User: The target is the GP-PDE domain-containing protein from Alistipes, and the binder is a nanobody.
Target sequence: MEYIAFDYTTCKRIVNALPGAMVQYLNGDLAPAAVRQDGIGGIDYRFSAYSGNPGWVKEAHVNGMVTNVWTVDTVQDMMTCIAWGMDFITTNNPETLKELLTRTFVSAN
Starting nanobody, numbered sequentially along the chain: QVQLVESGGGLVQAGGSLRLSCAASGSISDALLMGWYRQAPGKQRELVAAITNTGLTYYADSVKGRFTLSRDNAKNTVYLQMNSLKPEDTAVYYCNVVEYDQYWGQGTQVTVSS

The predicted pose of the binder on its target:
């Protein structure tokens, strides 16, 4: 079962009460390493938190964390998130994202 | 610390071709995403084409089949081959590079006359 919360204290209470639960922190104000130190296994930040903090996706992955981003609706931001290696992308345009992920590499020649 | 050097713009007649290039210089080790945007007078900047370091590509519908994007990862350089140009393609074209942060070129003018 997965839990998400904007309130950091709530995230800490859940991981302490339910060892092994997947908890993802939403507020976007803490570096991934700090979040991991409190036993929280994921982050689910707004796009601007990642774009304003280069390397946070990599930092989260080095710390064994799951990464999620919201709400990514433009092709530009989808391509950026894909390039960063984001694990999950929350979008209002899932058909656009699916098309990007299945496109043929015409210019790769 | 990263600089983008754009070249290849200019004036061309409708039906003609141009090749844009953009080289990323400075302390960039691996560009994760490279691409081109354009902005015509009075219009919003729009994504034209983008390519990841693994070769995943996107083209705007308005340029599909006419424009070809390619990259040279060893040189951190992206190329846009623009064929069958139309007056509607007239715009300032901006290079965009993402490593973890984003970088933008100063823009190069492309003008397609009828």
């Amino acid at each position: 079962m997965e839990y998400i919360a904007f309130d950091y204290t709530t995230c800490k209470r859940i991981v302490n009460a339910l060892p092994g639960a997947m908890v993802q922190y939403l507020n976007g104000d803490l570096a991934p390493a700090a979040v991991r130190q409190d036993g929280i296994g994921g982050i689910d930040y707004r796009f601007s938190a990642y774009s304003g903090n280069p390397g946070w996706v990599k930092e989260a992955h080095v710390n064994g964390m799951v990464t999620n981003v919201w709400t990514v609706d433009t092709v530009q931001d989808m391509m950026t998130c894909i390039a960063w290696g984001m694990d999950f992308i929350t979008t209002n345009n899932p058909e656009t994202l699916k098309e990007l992920l299945t496109r043929t590499f015409v210019s790769a020649n | 610390q990263v600089q983008l050097v754009e070249s290849g713009g200019g004036l061309v007649q409708a039906g003609g071709s141009l090749r844009l290039s953009c080289a990323a210089s400075g302390s960039i080790s691996d560009a994760l995403l490279m691409g081109w945007y354009r902005q015509a007078p009075g219009k919003q900047r729009e994504l034209v084409a983008a390519i990841t370091n693994t070769g995943l590509t996107y083209y705007a519908d308005s340029v599909k089949g006419r424009f070809t994007l390619s990259r040279d990862n060893a040189k951190n350089t992206v190329y846009l081959q623009m064929n069958s140009l139309k007056p509607e393609d007239t715009a300032v074209y901006y290079c965009n590079v993402v490593e973890y942060d984003q970088y933008w070129g100063q823009g190069t003018q492309v003008t397609v006359s009828s």
Every structure and every binding effect discussed here is a computed prediction, not a measurement. The starting nanobody is the first baseline. Trial 1 is p.Leu33Tyr, in CDR1. What does Leu33 do, and what happens with Tyr?

Expert: Leu33 rests against the target's Met79 and Ala83. With Tyr there, the trial scores below the baseline, which stays as it is. The model finds no reliable placement for the variant, so there are no new contacts to read. A likely reason is size: Tyr is much bulkier than Leu and carries a polar hydroxyl into a greasy contact.

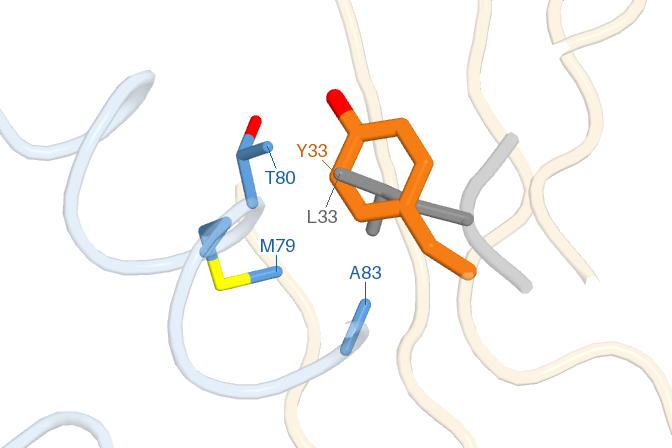
Close-up of p.Leu33Tyr near the target's Met79, Thr80 and Ala83, with the old side chain gray, the new one orange and the target blue. Only one of the repeated predictions is pictured each time, with dashes for its possible hydrogen bonds; the discussion ignores those that don't recur across predictions.

User: Trial 2 is p.Tyr58Phe, in CDR2, again on the starting design. It removes only a hydroxyl. Does that matter?

Expert: Tyr58 touches the target's Val75, Met79, Leu100 and Arg103. The edit is predicted to be harmless: it scores level with the baseline, and isn't carried forward. Phe58 keeps Val75, Met79 and Leu100 but not Arg103. The pose also shifts. The binder's Ala50 now meets Met79, and Asn96 and Gln102 hydrogen-bond to Gln76, while Tyr100 and Asp101 lose their contacts with Lys58, Trp84 and Pro54. The hydroxyl is probably dispensable, since the aromatic ring keeps most of the contact.

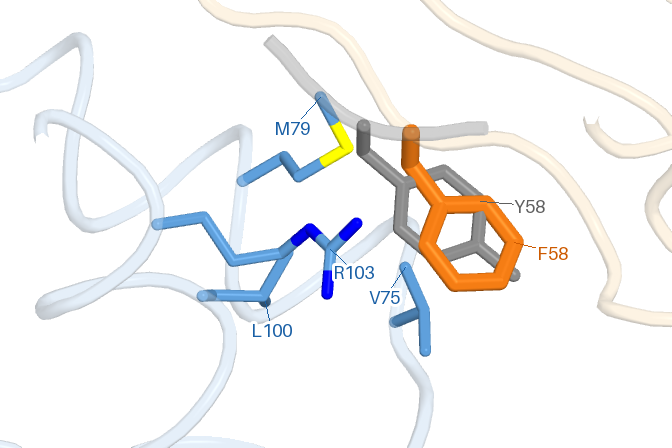
Close-up of p.Tyr58Phe beside the target's Val75, Met79, Leu100 and Arg103.

User: Trial 3 returns to CDR1 with p.Leu32Phe, still on the starting design. What is Leu32 touching?

Expert: It lies against the target's Ala83 and Trp84. Predicted affinity decreases with Phe, so the baseline stands. Again the model gives no dependable pose, and the new contacts are unknown. Phe is larger and more rigid than Leu, and may be hard to accommodate here.

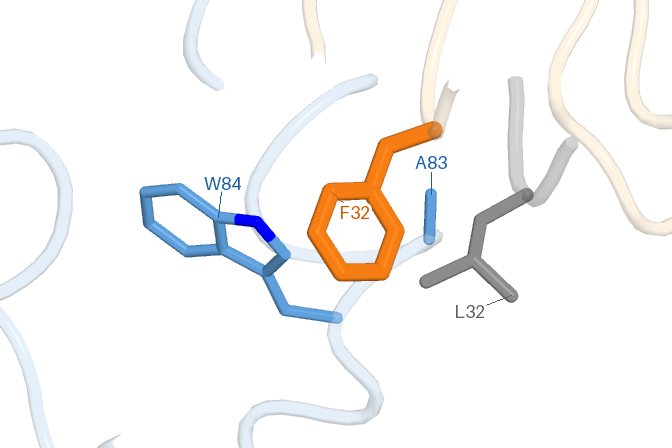
Close-up of p.Leu32Phe by the target's Ala83 and Trp84.

User: Trial 4 is p.Val98Ser, in CDR3, on the same baseline. Does a small polar residue do the job of Val?

Expert: Val98 has little job to do at this stage, making only marginal contact with the target's Trp84. The variant is expected neither to help nor to hurt, and the baseline doesn't change. Ser98 has no lasting contact of its own. The pose moves, bringing Ala50 to Met79 and Thr52 to Ala83, while Tyr100 and Asp101 give up theirs with Lys58, Trp84 and Pro54. With so little contact at stake, the change in polarity probably costs little.

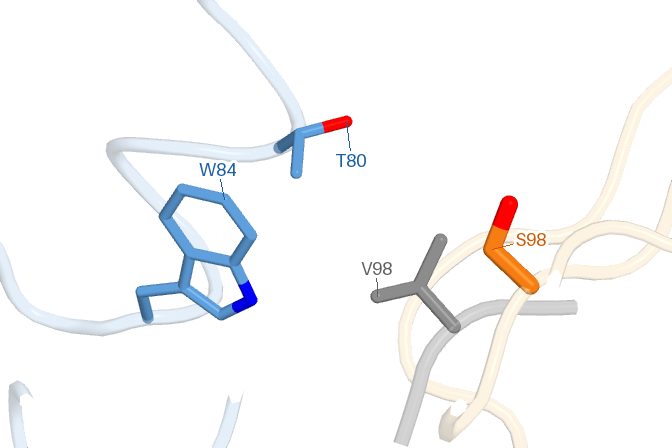
Close-up of p.Val98Ser near the target's Thr80 and Trp84.

User: Trial 5 takes the same position further, with p.Val98Gly on the starting design. If Val98 hardly meets Trp84, can the side chain go altogether?

Expert: Not without a cost, by this prediction: the variant is expected to be a weaker binder, and the baseline is kept. No trustworthy pose emerges. Lost contact is a poor explanation, because Ser98 gave up the same marginal touch harmlessly. Gly's extra backbone flexibility may be what unsettles the loop.

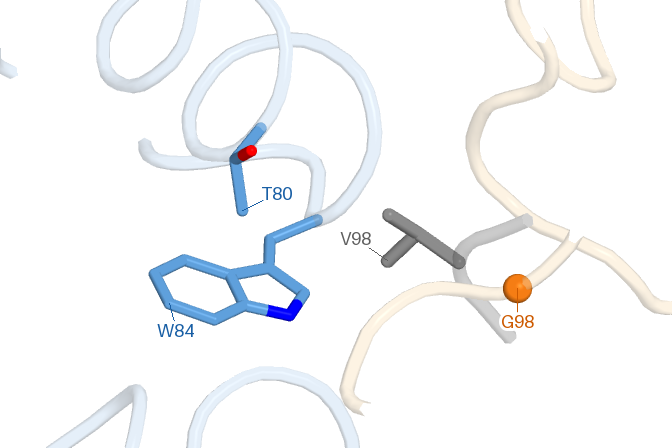
Close-up of p.Val98Gly near the target's Thr80 and Trp84.

User: Trial 6 is p.Leu32Ile, on the starting design. Leu32 sits against Ala83 and Trp84, and Ile has the same number of atoms. Does the shape matter?

Expert: It seems to. The trial scores above the baseline, so Ile32 is carried forward. Ile32 holds the same two target residues, Ala83 and Trp84, within a shifted pose. Leu33 now reaches Gln76, and both Ala50 and Thr52 reach Met79. In exchange, Tyr37 no longer rests against Gln76, and Tyr100 loses Lys58 and its backbone hydrogen bond to Trp84. Ile is still greasy but branches nearer the backbone, which may suit this spot better than Leu.

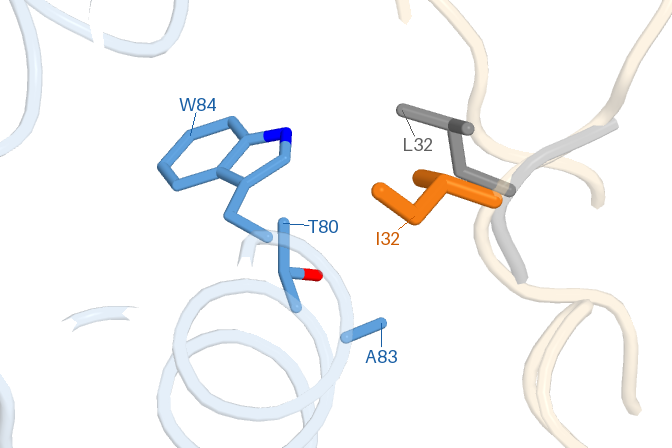
Close-up of p.Leu32Ile with the target's Thr80, Ala83 and Trp84, the old binder laid onto the new pose.

User: So the baseline now has Ile32. Trial 7 adds p.Leu56Phe, in CDR2. What does Leu56 hold?

Expert: It sits against the target's Met79, Ile82 and Thr104. Phe is predicted to be harmful, scoring far below the baseline, and Leu56 stays. The model can't place the variant with confidence. Phe is greasy too, so its greater bulk is the likelier problem.

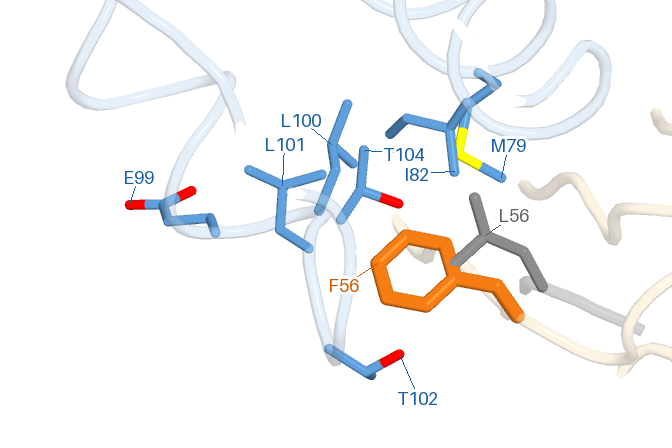
Close-up of p.Leu56Phe among target residues including Met79, Ile82, Leu100 and Thr104.

User: Trial 8, on the Ile32 baseline, is p.Gln102Asn in CDR3. That shortens the side chain but keeps its amide. What is at stake?

Expert: A hydrogen bond from Gln102 to the target's Gln76. Yet the variant scores about the same as the baseline, which remains in place. Asn102 makes only slight contact with Gln76, probably because it is shorter. The prediction suggests that this one hydrogen bond contributes little.

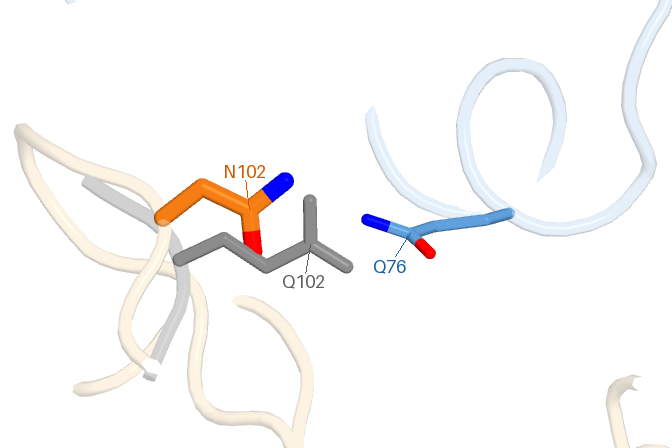
Close-up of p.Gln102Asn beside the target's Gln76.

User: Trial 9 is p.Thr52Ile, in CDR2, on the Ile32 baseline. Thr52 touches Met79 and Ala83. Is a greasier side chain better there?

Expert: No real difference is predicted, so Thr52 stays. Ile52 keeps Met79 and Ala83 and adds the target's Ile82, while the binder's Tyr37 regains contact with Gln76. The additional greasy surface fits the extra contact, but the contacts don't explain why it brings no gain.

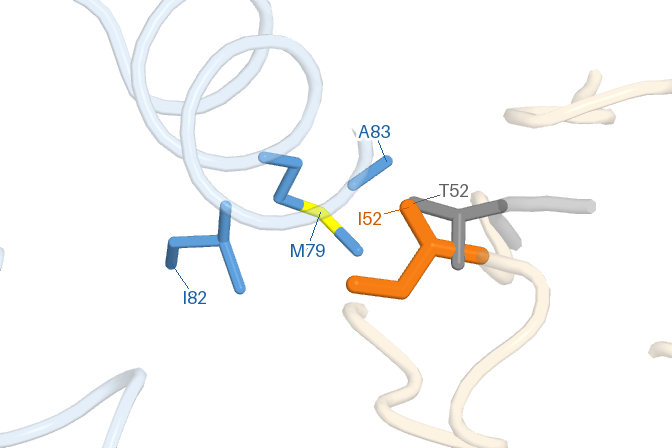
Close-up of p.Thr52Ile with the target's Met79, Ile82 and Ala83.

User: Trial 10 goes to CDR3 with p.Tyr100Asp, on the Ile32 baseline. What would be given up?

Expert: Tyr100 rests against the target's Pro54. The edit is expected to hurt, and the baseline keeps Tyr100. The variant has no well-defined pose. Asp is small and charged, so it is likely a poor replacement for an aromatic ring against Pro.

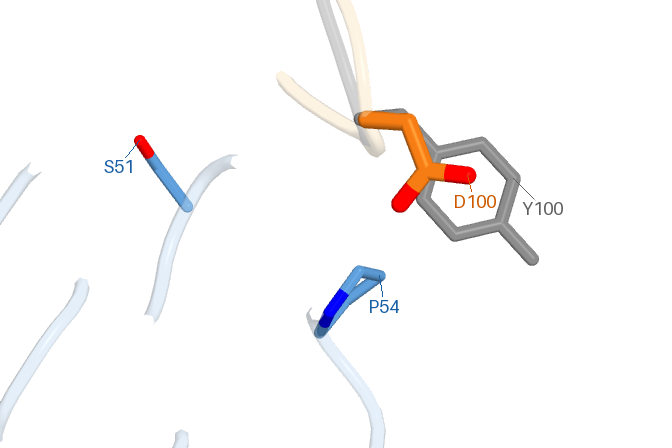
Close-up of p.Tyr100Asp near the target's Ser51 and Pro54, the variant laid onto the earlier design's pose.

User: Trial 11 is p.Tyr59Asp, in CDR2, on the Ile32 baseline. Tyr59 is close to the target's Arg103, so could a negative charge pair with it?

Expert: The existing link is a hydrogen bond from Tyr59's backbone to Arg103, not from its side chain. Despite the appealing charge match, predicted affinity decreases and the baseline holds. The model offers no firm pose, so there is no sign of a salt bridge. The contacts don't explain the loss.

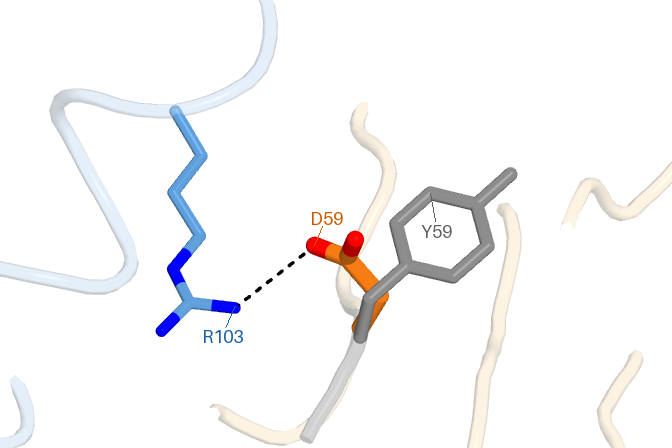
Close-up of p.Tyr59Asp by the target's Arg103.

User: Trial 12 combines three edits on the Ile32 baseline: p.Leu33Val + p.Tyr58Trp + p.Val98Tyr. What do the old residues touch?

Expert: Leu33 meets the target's Gln76 and Met79, Tyr58 meets Val75, Met79 and Leu100, and Val98 only grazes Gln76. Together the edits are expected to make a stronger binder, and all three join Ile32 in the baseline. Val33 now touches Met79 and Thr80, Trp58 keeps Tyr58's three partners, and Tyr98 gains Thr80. Lys64 forms a salt bridge with the target's Glu99. Ile32 trades Ala83 and Trp84 for Thr80, and Tyr37 loses its hydrogen bond to Gln76. Added aromatic surface at 58 and 98 may help, but this trial can't divide the credit.

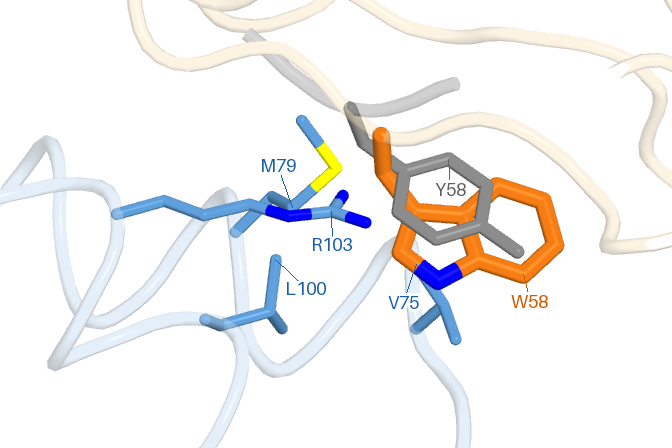
Close-up of p.Tyr58Trp, one of the three edits, with the target's Val75, Met79, Leu100 and Arg103.

User: Trial 13 tests one of those positions in the new baseline, with p.Tyr98Gly. How much rests on Tyr98 and its contact with Thr80?

Expert: A great deal, it appears: the variant scores far below the baseline, so Tyr98 stays. Gly98 barely reaches Gln76. Ile32 regains Ala83 and Tyr37 regains Gln76, but Leu56 loses Ile82, Lys64 loses its salt bridge with Glu99, and Gln102 loses its hydrogen bond to Gln76. Removing the whole aromatic side chain is the likely cause.

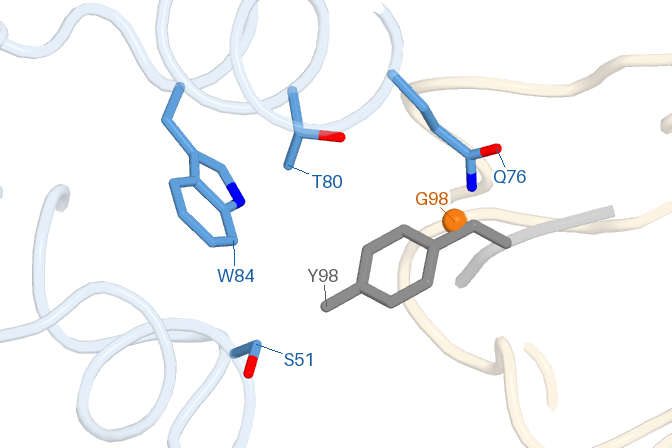
Close-up of p.Tyr98Gly near the target's Ser51, Gln76, Thr80 and Trp84.

User: Trial 14 is p.Trp58Phe on the same baseline. Trp58 touches Val75, Met79 and Leu100. Phe was harmless in place of Tyr, so is it harmless here?

Expert: Here it is predicted to be harmful, by a wide margin, and Trp58 is kept. Phe58 touches the same three target residues, and Tyr37 even regains its hydrogen bond to Gln76, so the list of contacts doesn't account for the drop. Trp's larger aromatic surface may matter in this design.

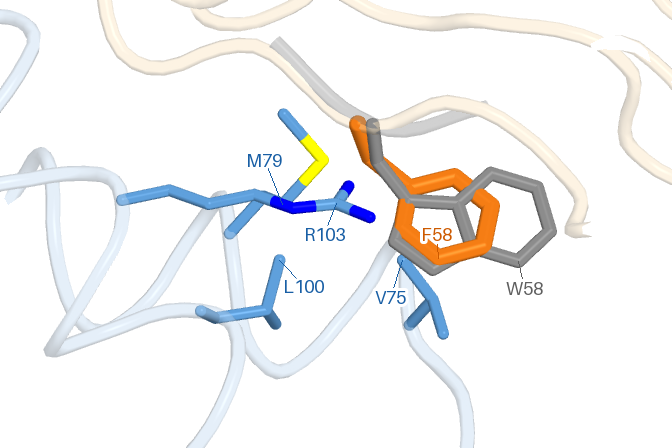
Close-up of p.Trp58Phe with the target's Val75, Met79, Leu100 and Arg103.

User: Trial 15 is p.Ile51Tyr, in CDR2, on that baseline. Ile51 only brushes Met79. Can a larger residue do more?

Expert: It is expected to be a weaker binder, and Ile51 remains. Tyr51 gets no closer to Met79 than Ile did, although Ile32 regains the target's Trp84. Nothing in the contacts explains the loss.

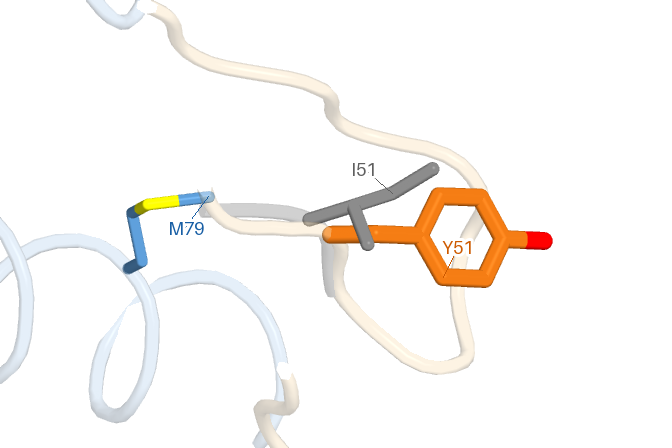
Close-up of p.Ile51Tyr near the target's Met79.

User: Trial 16 is p.Asp101Gly, in CDR3, on the same baseline. Does Asp101 still touch the target?

Expert: Not steadily; its early contact with Pro54 is absent from this baseline. The variant scores far above the baseline and replaces it. Gly101 has no steady contact either, so the gains lie elsewhere: Ile32 meets Trp84, Tyr98 hydrogen-bonds to Ser51, and Tyr100 rests against Ser51. Gly's small size and flexibility may let the loop settle better.

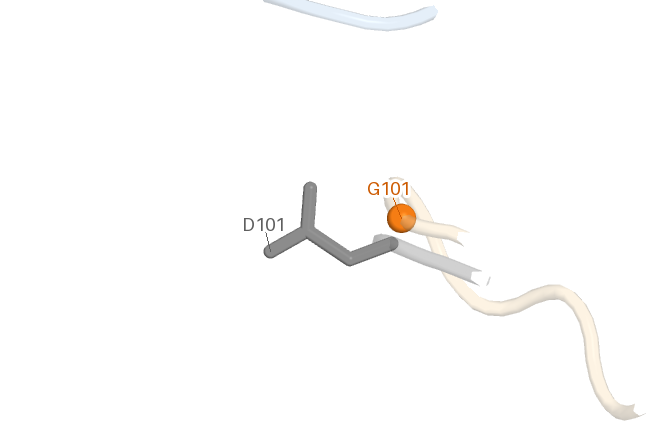
Close-up of p.Asp101Gly, where no target residue is close enough to be drawn.

User: Which design is best overall?

Expert: The one from trial 16, which scores far above the starting design. It carries p.Leu32Ile + p.Leu33Val + p.Tyr58Trp + p.Val98Tyr + p.Asp101Gly, and its predicted interface is confident.
Final sequence: QVQLVESGGGLVQAGGSLRLSCAASGSISDAIVMGWYRQAPGKQRELVAAITNTGLTWYADSVKGRFTLSRDNAKNTVYLQMNSLKPEDTAVYYCNVYEYGQYWGQGTQVTVSS

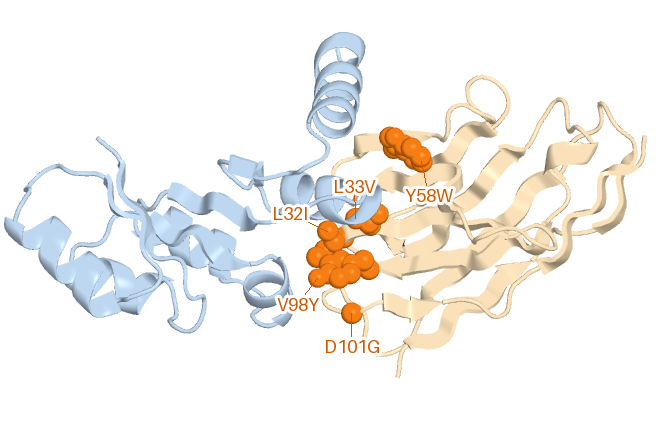
The whole final complex, with the target pale blue, the binder pale orange and the side chains that differ from the start as orange spheres.

User: What does this target want from a binder?

Expert: The predictions favor greasy and aromatic side chains over the target's Val75, Met79, Thr80, Ile82, Ala83, Trp84 and Leu100, with polar contacts at Ser51 and Gln76. At 32, Ile is favored over Leu, and Phe is disfavored. At 33, a modest aliphatic residue is the safer choice; Tyr scores worse, while Val arrived with two other edits and was never tested alone. Leu56 should stay, as Phe costs a lot.

Position 58 wants an aromatic residue. Tyr and Phe are equivalent in the starting design, but Trp is strongly preferred to Phe in the later one. At 98, Tyr is far better than Gly in the later design; in the original one, Ser matches Val and Gly does worse. Tyr100 and Tyr59 shouldn't become Asp, and Ile51 shouldn't become Tyr. Gly101 is strongly favored over Asp, though it acts without touching the target. Positions 52 and 102 tolerate the one change tried at each.

The things to avoid are extra bulk at 32, 33 and 56, acidic residues at 59 and 100, and Gly at 98.